# Nanobody design against holo-[acyl-carrier-protein] synthase

The target is holo-[acyl-carrier-protein] synthase from Alicyclobacillaceae.

Target sequence: MSAEGETGVILGMGTDVVEIHRIRQAYERYGERLLLRVLAPGELAAAARMVEPRRIEYLAGRFAAKEALAKAAGMGLGRLRMAAVEVRLTPSGLTAVWLDAGMAQAFAGEAWHVSIAHGRTVAVATAIRERRDGAETSGRART

Starting nanobody (both chains are numbered sequentially): QVQLVESGGGLVQPGRSLRLSCAASGYPVELAFVAWYRQAPGKQRELVASITRHGNIKYADSVKGRFTISRDNGKNTVYLQMNSLKPEDTAVYYCNVPQIDYWGQGTQVTVSS

All structures and binding effects here are computed rather than measured.

## Step 1: Arg53 to Val

In this binder, replacing Arg53 of CDR2 with Val boosts predicted binding. Arg forms salt bridges with target Asp16 and Glu67 and hydrogen-bonds to the Val17 backbone. Val gives these up, stays against target Phe63 and adds a backbone hydrogen bond to Arg22. Binder Pro28 and Leu31 gain contacts with target Leu34 and Ala26, respectively, so a smaller side chain may let the loops settle more snugly. This design becomes the parent.

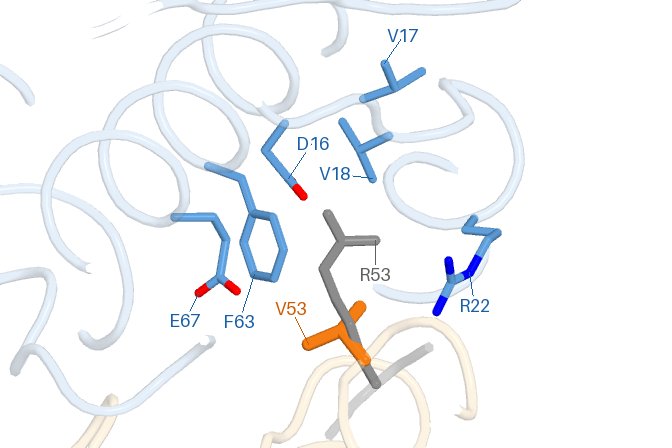
Arg53 to Val near target Asp16, Arg22, Phe63 and Glu67, with the old side chain gray, the new one orange and target residues blue. In every panel, a dashed line is a polar contact in that particular model; the discussion ignores those that don't recur across predictions.

## Step 2: Leu31 to Tyr, Thr52 to Leu, Gln99 to Leu

Together, Leu31 to Tyr (CDR1), Thr52 to Leu (CDR2) and Gln99 to Leu (CDR3) greatly worsen predicted binding. In the parent, Leu31 nestles against target Arg22, Ile23, Ala26 and Phe63, Thr52 has no consistent partner, and Gln99 hydrogen-bonds to target Glu67. The variant cannot be placed reliably, and no single replacement can be blamed. The parent stays.

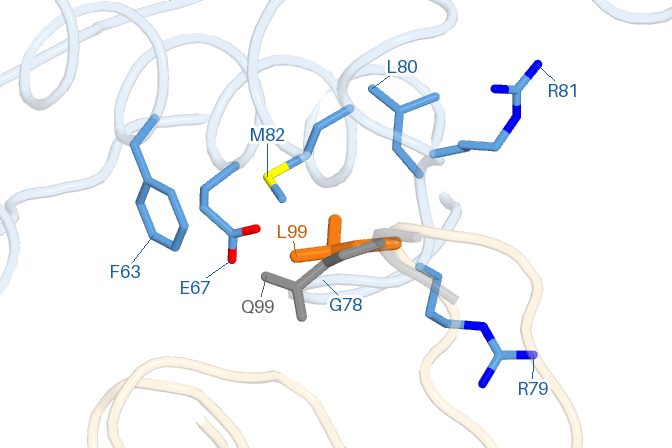
Gln99 to Leu, laid onto the parent's pose, near target Phe63, Glu67 and Met82.

## Step 3: Thr52 to Asn

For predicted binding, Thr52 to Asn in CDR2 is about neutral. Neither small polar residue keeps a lasting contact with the target, which probably explains the indifference. Thr is retained.

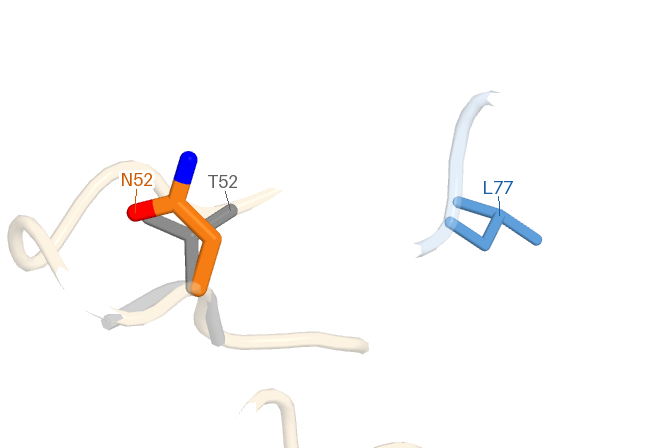
Thr52 to Asn, shown with target Leu77.

## Step 4: Gln99 to Thr

If you change Gln99 to Thr in CDR3, predicted binding goes down. Thr preserves the packing and backbone hydrogen bond with target Met82 but loses the bond to Glu67, probably because it is too short. Binder Arg71 also comes near the like-charged target Arg22. Gln remains.

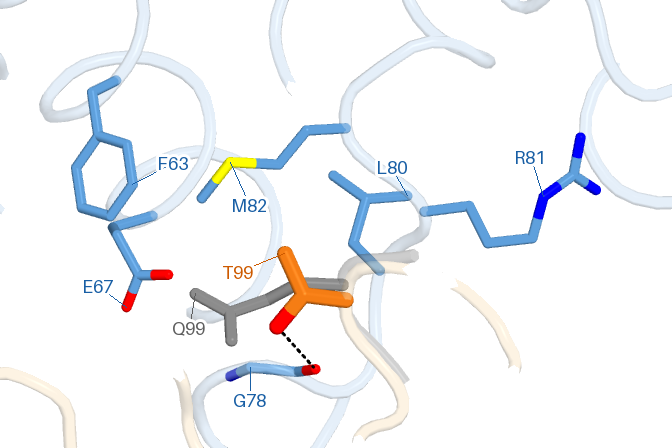
Gln99 to Thr near target Glu67, Leu80 and Met82.

## Step 5: His54 to Arg

Should His54 to Arg be adopted in CDR2, the target is expected to be held far more weakly. His rests on target Asp16 and hydrogen-bonds to it, whereas Arg only grazes Asp16 and Val17. Binder CDR1 also loses some contacts with target Arg22 and Leu34, despite scattered gains. An opposite charge seems little use without the right geometry, and His is kept.

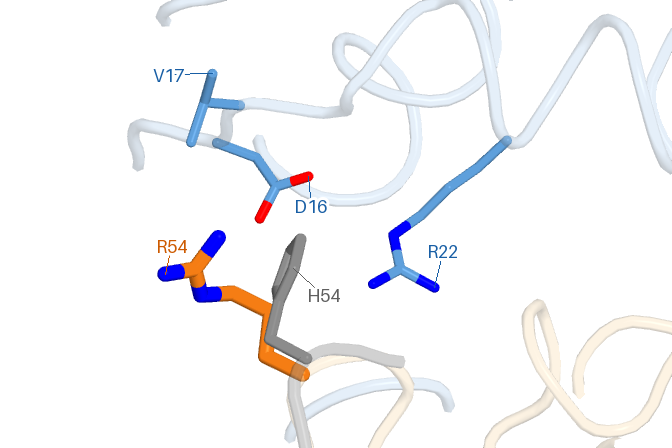
His54 to Arg near target Asp16, Val17 and Arg22.

## Step 6: Tyr27 to Phe, Glu30 to Ser, Phe33 to Asp

The computed effect of Tyr27 to Phe, Glu30 to Ser and Phe33 to Asp, all in CDR1, is strongly unfavorable. In the parent, Tyr27 lies against target Leu34, Arg37 and Met82, Glu30 forms a salt bridge with target Arg22, and Phe33 covers target Leu77. The variant has no dependable binding mode. Losing a charge pair and putting an acid beside a leucine could both hurt, but their effects cannot be separated. The parent stands.

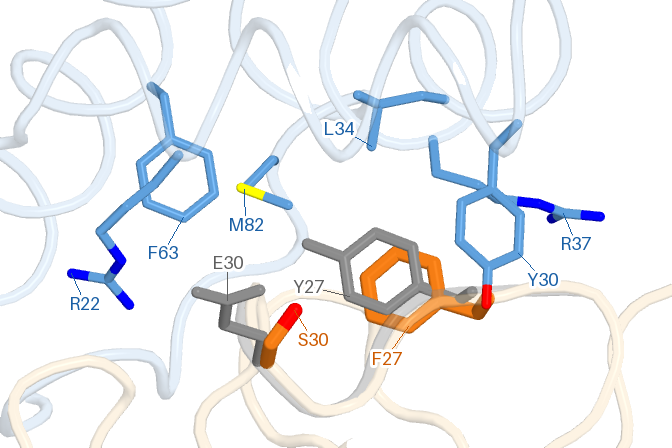
Tyr27 to Phe and Glu30 to Ser, laid onto the parent's pose, near target Arg22, Leu34 and Arg37.

## Step 7: Tyr27 to Met

In this binder, Tyr27 to Met in CDR1 sharply reduces predicted binding, leaving no trustworthy pose. Flexible Met may be a poor substitute for the flat, hydroxyl-bearing ring that meets target Leu34, Arg37 and Met82. Tyr stays.

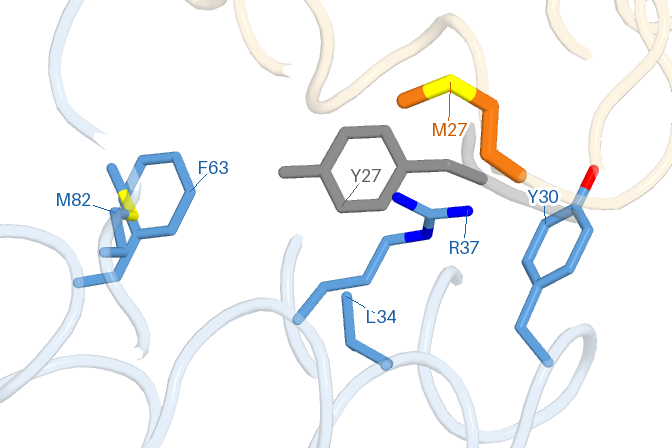
Tyr27 to Met near target Leu34, Arg37 and Met82.

## Step 8: Gln99 to Asn

With Gln99 to Asn in CDR3, modelled binding worsens. Asn makes backbone hydrogen bonds with target Gly78 and Met82, but loses the Glu67 bond and the packing on Met82. It has the same amide as Gln and one less carbon, which again suggests that reach matters. The parent is unchanged.

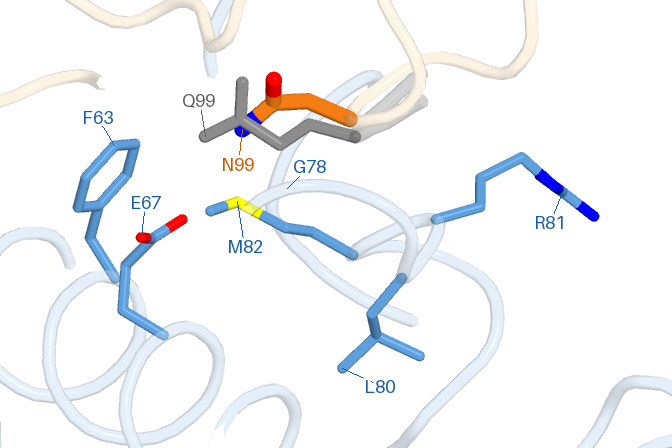
Gln99 to Asn near target Glu67, Gly78 and Met82.

## Step 9: Phe33 to Ser, Thr52 to Asn, Gln99 to Asp

For predicted binding, combining Phe33 to Ser (CDR1), Thr52 to Asn (CDR2) and Gln99 to Asp (CDR3) is highly detrimental. Ser33 still touches target Leu77 and Asn52 brushes it, but Asp99 trades target Glu67 and Met82 for Gly78. The salt bridge from binder Glu30 to target Arg22 also disappears. Repulsion between Asp99 and Glu67 is plausible, though shrinking Phe33 may contribute too. None is adopted.

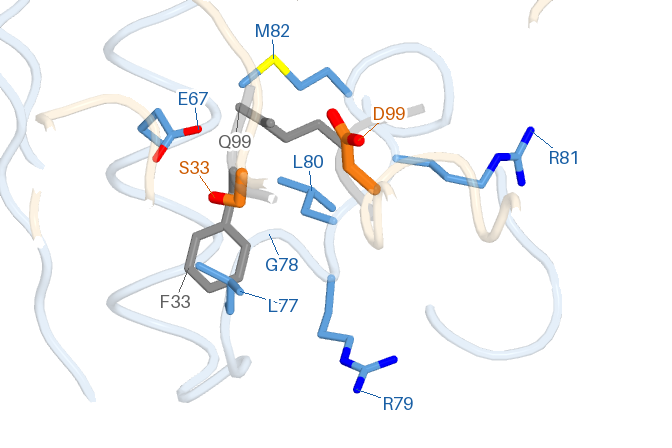
Gln99 to Asp and Phe33 to Ser near target Glu67, Leu77, Gly78 and Met82.

## Step 10: Gln99 to Arg

If you change Gln99 to Arg in CDR3, predicted binding goes up. Arg retains the contacts with target Met82, turns the Glu67 hydrogen bond into a salt bridge, and hydrogen-bonds to the backbone of Gly76 and Gly78. Its length and branched, positive tip apparently let it serve the acid and the neighboring loop at once. This is the new parent.

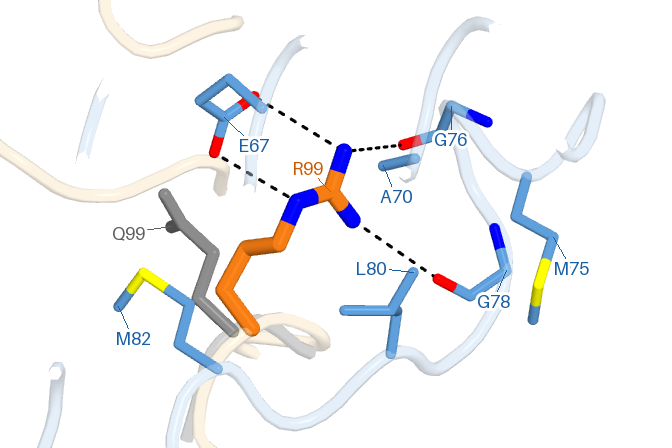
Gln99 to Arg near target Glu67, Gly76, Gly78 and Met82.

## Step 11: Tyr27 to Phe, Pro28 to Met, Arg99 to Tyr

Should Tyr27 to Phe and Pro28 to Met in CDR1 be adopted with Arg99 to Tyr in CDR3, the predicted hold on the target is much weaker. No convincing complex emerges. The set alters the residues lying against target Tyr30, Leu34 and Arg37 and removes the charge paired with Glu67, so the cause is unresolved. The parent is retained.

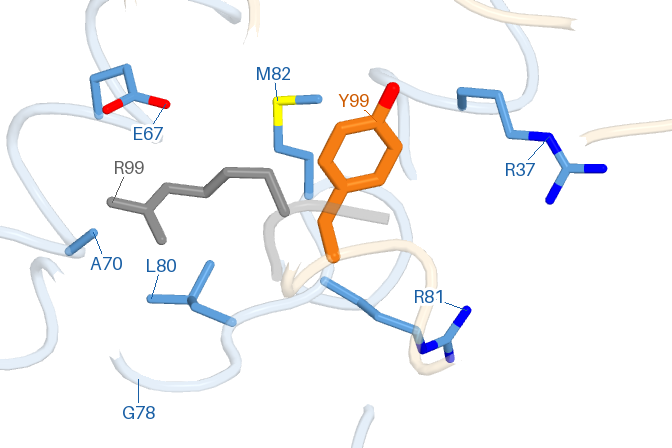
Arg99 to Tyr, laid onto the parent's pose, near target Glu67, Gly78 and Met82.

## Step 12: Thr52 to Asn, Val53 to His, Pro98 to Val

The computed effect of Thr52 to Asn and Val53 to His in CDR2, with Pro98 to Val in CDR3, is favorable. Position 52 still has no regular partner. His53 keeps Val's contacts with target Arg22 and Phe63, adds a hydrogen bond to Asp16 and leans on Glu67, while binder His54 loses some contacts. Val98 packs against target Leu77, where Pro made a backbone bond with Leu80.

A polar ring beside acids and a hydrophobic group beside leucine both make chemical sense, but neither is tested alone. All three replacements enter the parent.

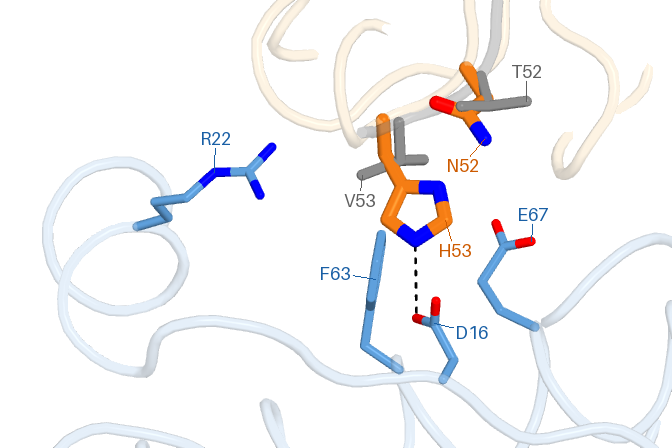
Val53 to His and Thr52 to Asn near target Asp16, Arg22, Phe63 and Glu67.

## Step 13: Pro28 to Tyr

In this binder, Pro28 to Tyr in CDR1 greatly reduces predicted binding, and the complex cannot be modelled with confidence. Pro fits against Ala26, Tyr30 and Leu34 of the target. A larger residue may crowd that surface or loosen a loop that proline restrains. Pro is kept.

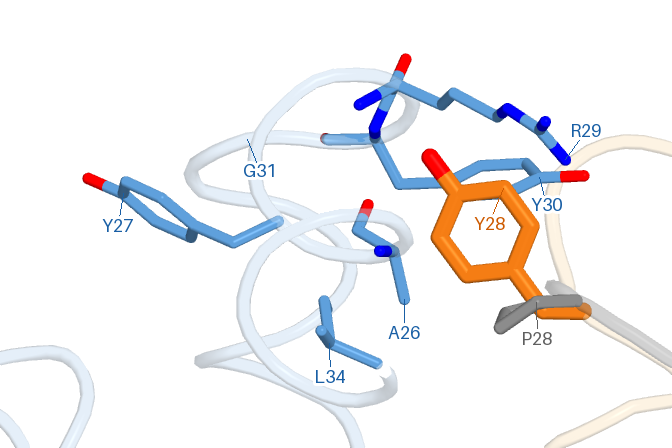
Pro28 to Tyr, laid onto the parent's pose, near target Ala26, Tyr30 and Leu34.

## Step 14: Phe33 to Ala, Val98 to Pro, Arg99 to Asp

With Phe33 to Ala in CDR1, plus Val98 to Pro and Arg99 to Asp in CDR3, modelled binding worsens markedly. Ala33 and Pro98 still touch target Leu77. Asp99, however, loses Arg's contacts with target Glu67, Gly76 and Met82, making only a backbone bond with Gly78. Charge reversal is a likely contributor, although it is not isolated. The parent stands.

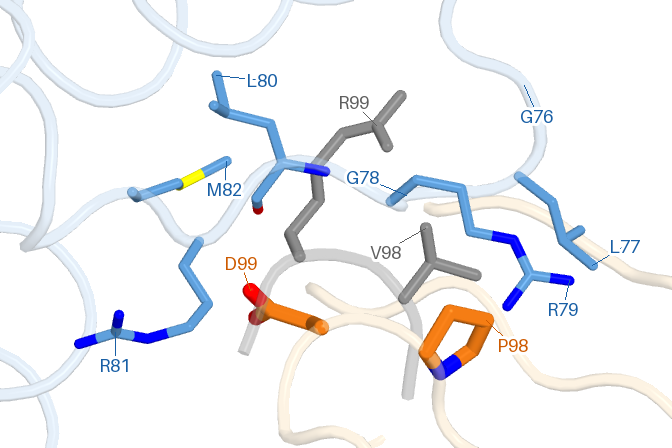
Arg99 to Asp and Val98 to Pro near target Gly76, Leu77, Gly78 and Met82.

## Step 15: Pro28 to Leu

For predicted binding, Pro28 to Leu in CDR1 is strongly detrimental. As with Tyr, no reliable pose is found. Hydrophobicity alone seems insufficient against target Ala26, Tyr30 and Leu34, where proline's compactness or rigidity probably matters. Pro remains.

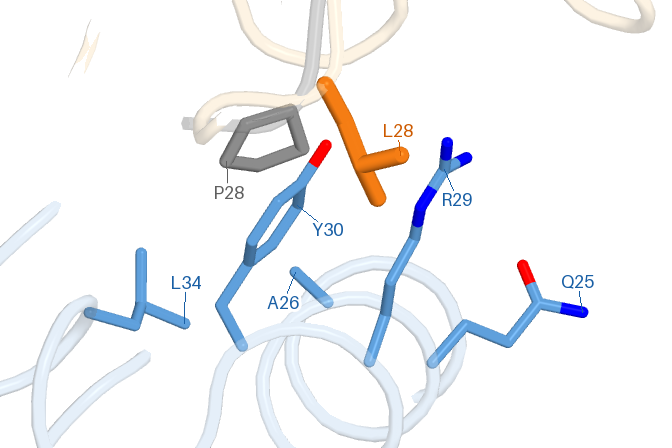
Pro28 to Leu near target Ala26, Tyr30 and Leu34.

## Step 16: Leu31 to Val

If you change Leu31 to Val in CDR1, predicted binding goes down. Val still meets target Arg22, Ala26 and Phe63 but no longer reaches Ile23, and binder Glu30 loses its salt bridge to Arg22. The shorter side chain probably underfills this patch, so Leu is kept.

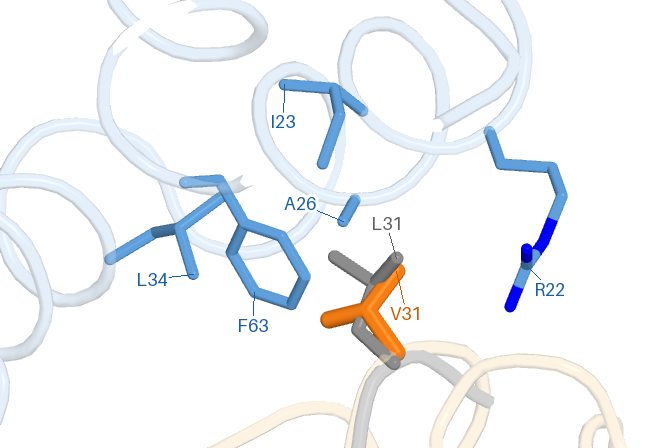
Leu31 to Val near target Arg22, Ile23, Ala26 and Phe63.

## The resulting design

The best design comes from step 12. It differs from the start by Thr52 to Asn, Arg53 to His, Pro98 to Val and Gln99 to Arg. It is predicted to bind far better, with a confidently modelled interface.

Final sequence: QVQLVESGGGLVQPGRSLRLSCAASGYPVELAFVAWYRQAPGKQRELVASINHHGNIKYADSVKGRFTISRDNGKNTVYLQMNSLKPEDTAVYYCNVVRIDYWGQGTQVTVSS

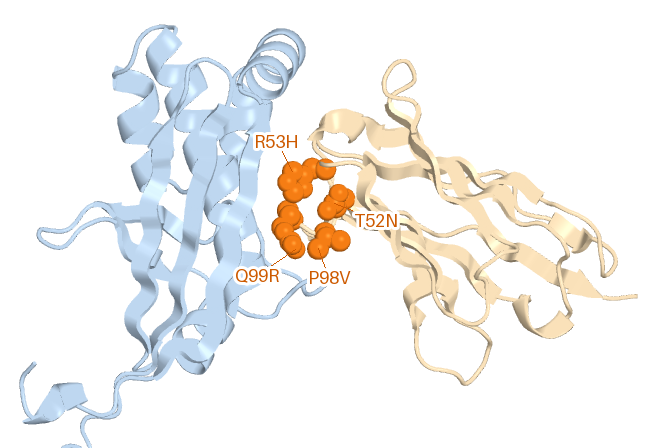
The whole final complex, with the target pale blue, the binder pale orange and side chains that differ from the start as orange spheres.

## What this target wants from a binder

In CDR3, the predictions favor a long, positive residue at 99, with Arg reaching target Glu67 and the backbone of Gly76 and Gly78. They disfavor the shorter Thr and Asn, and probably acids.

In CDR1, they favor a close fit to the target's helical surface: aromatic Tyr27 against Leu34 and Arg37, compact Pro28 against Ala26, Tyr30 and Leu34, and Leu31 reaching Ile23 and Phe63. Avoid Met at 27, bulkier residues at 28 and Val at 31.

In CDR2, they favor His54 bonded to target Asp16 and a modestly sized residue at 53 against target Phe63. Arg fares worse at both, despite the nearby acids. Position 52 accepts Thr or Asn.

The best model also pairs binder Glu30 with target Arg22 and sets hydrophobic Phe33 and Val98 against target Leu77. These are reasonable to preserve, although their individual contributions remain untested.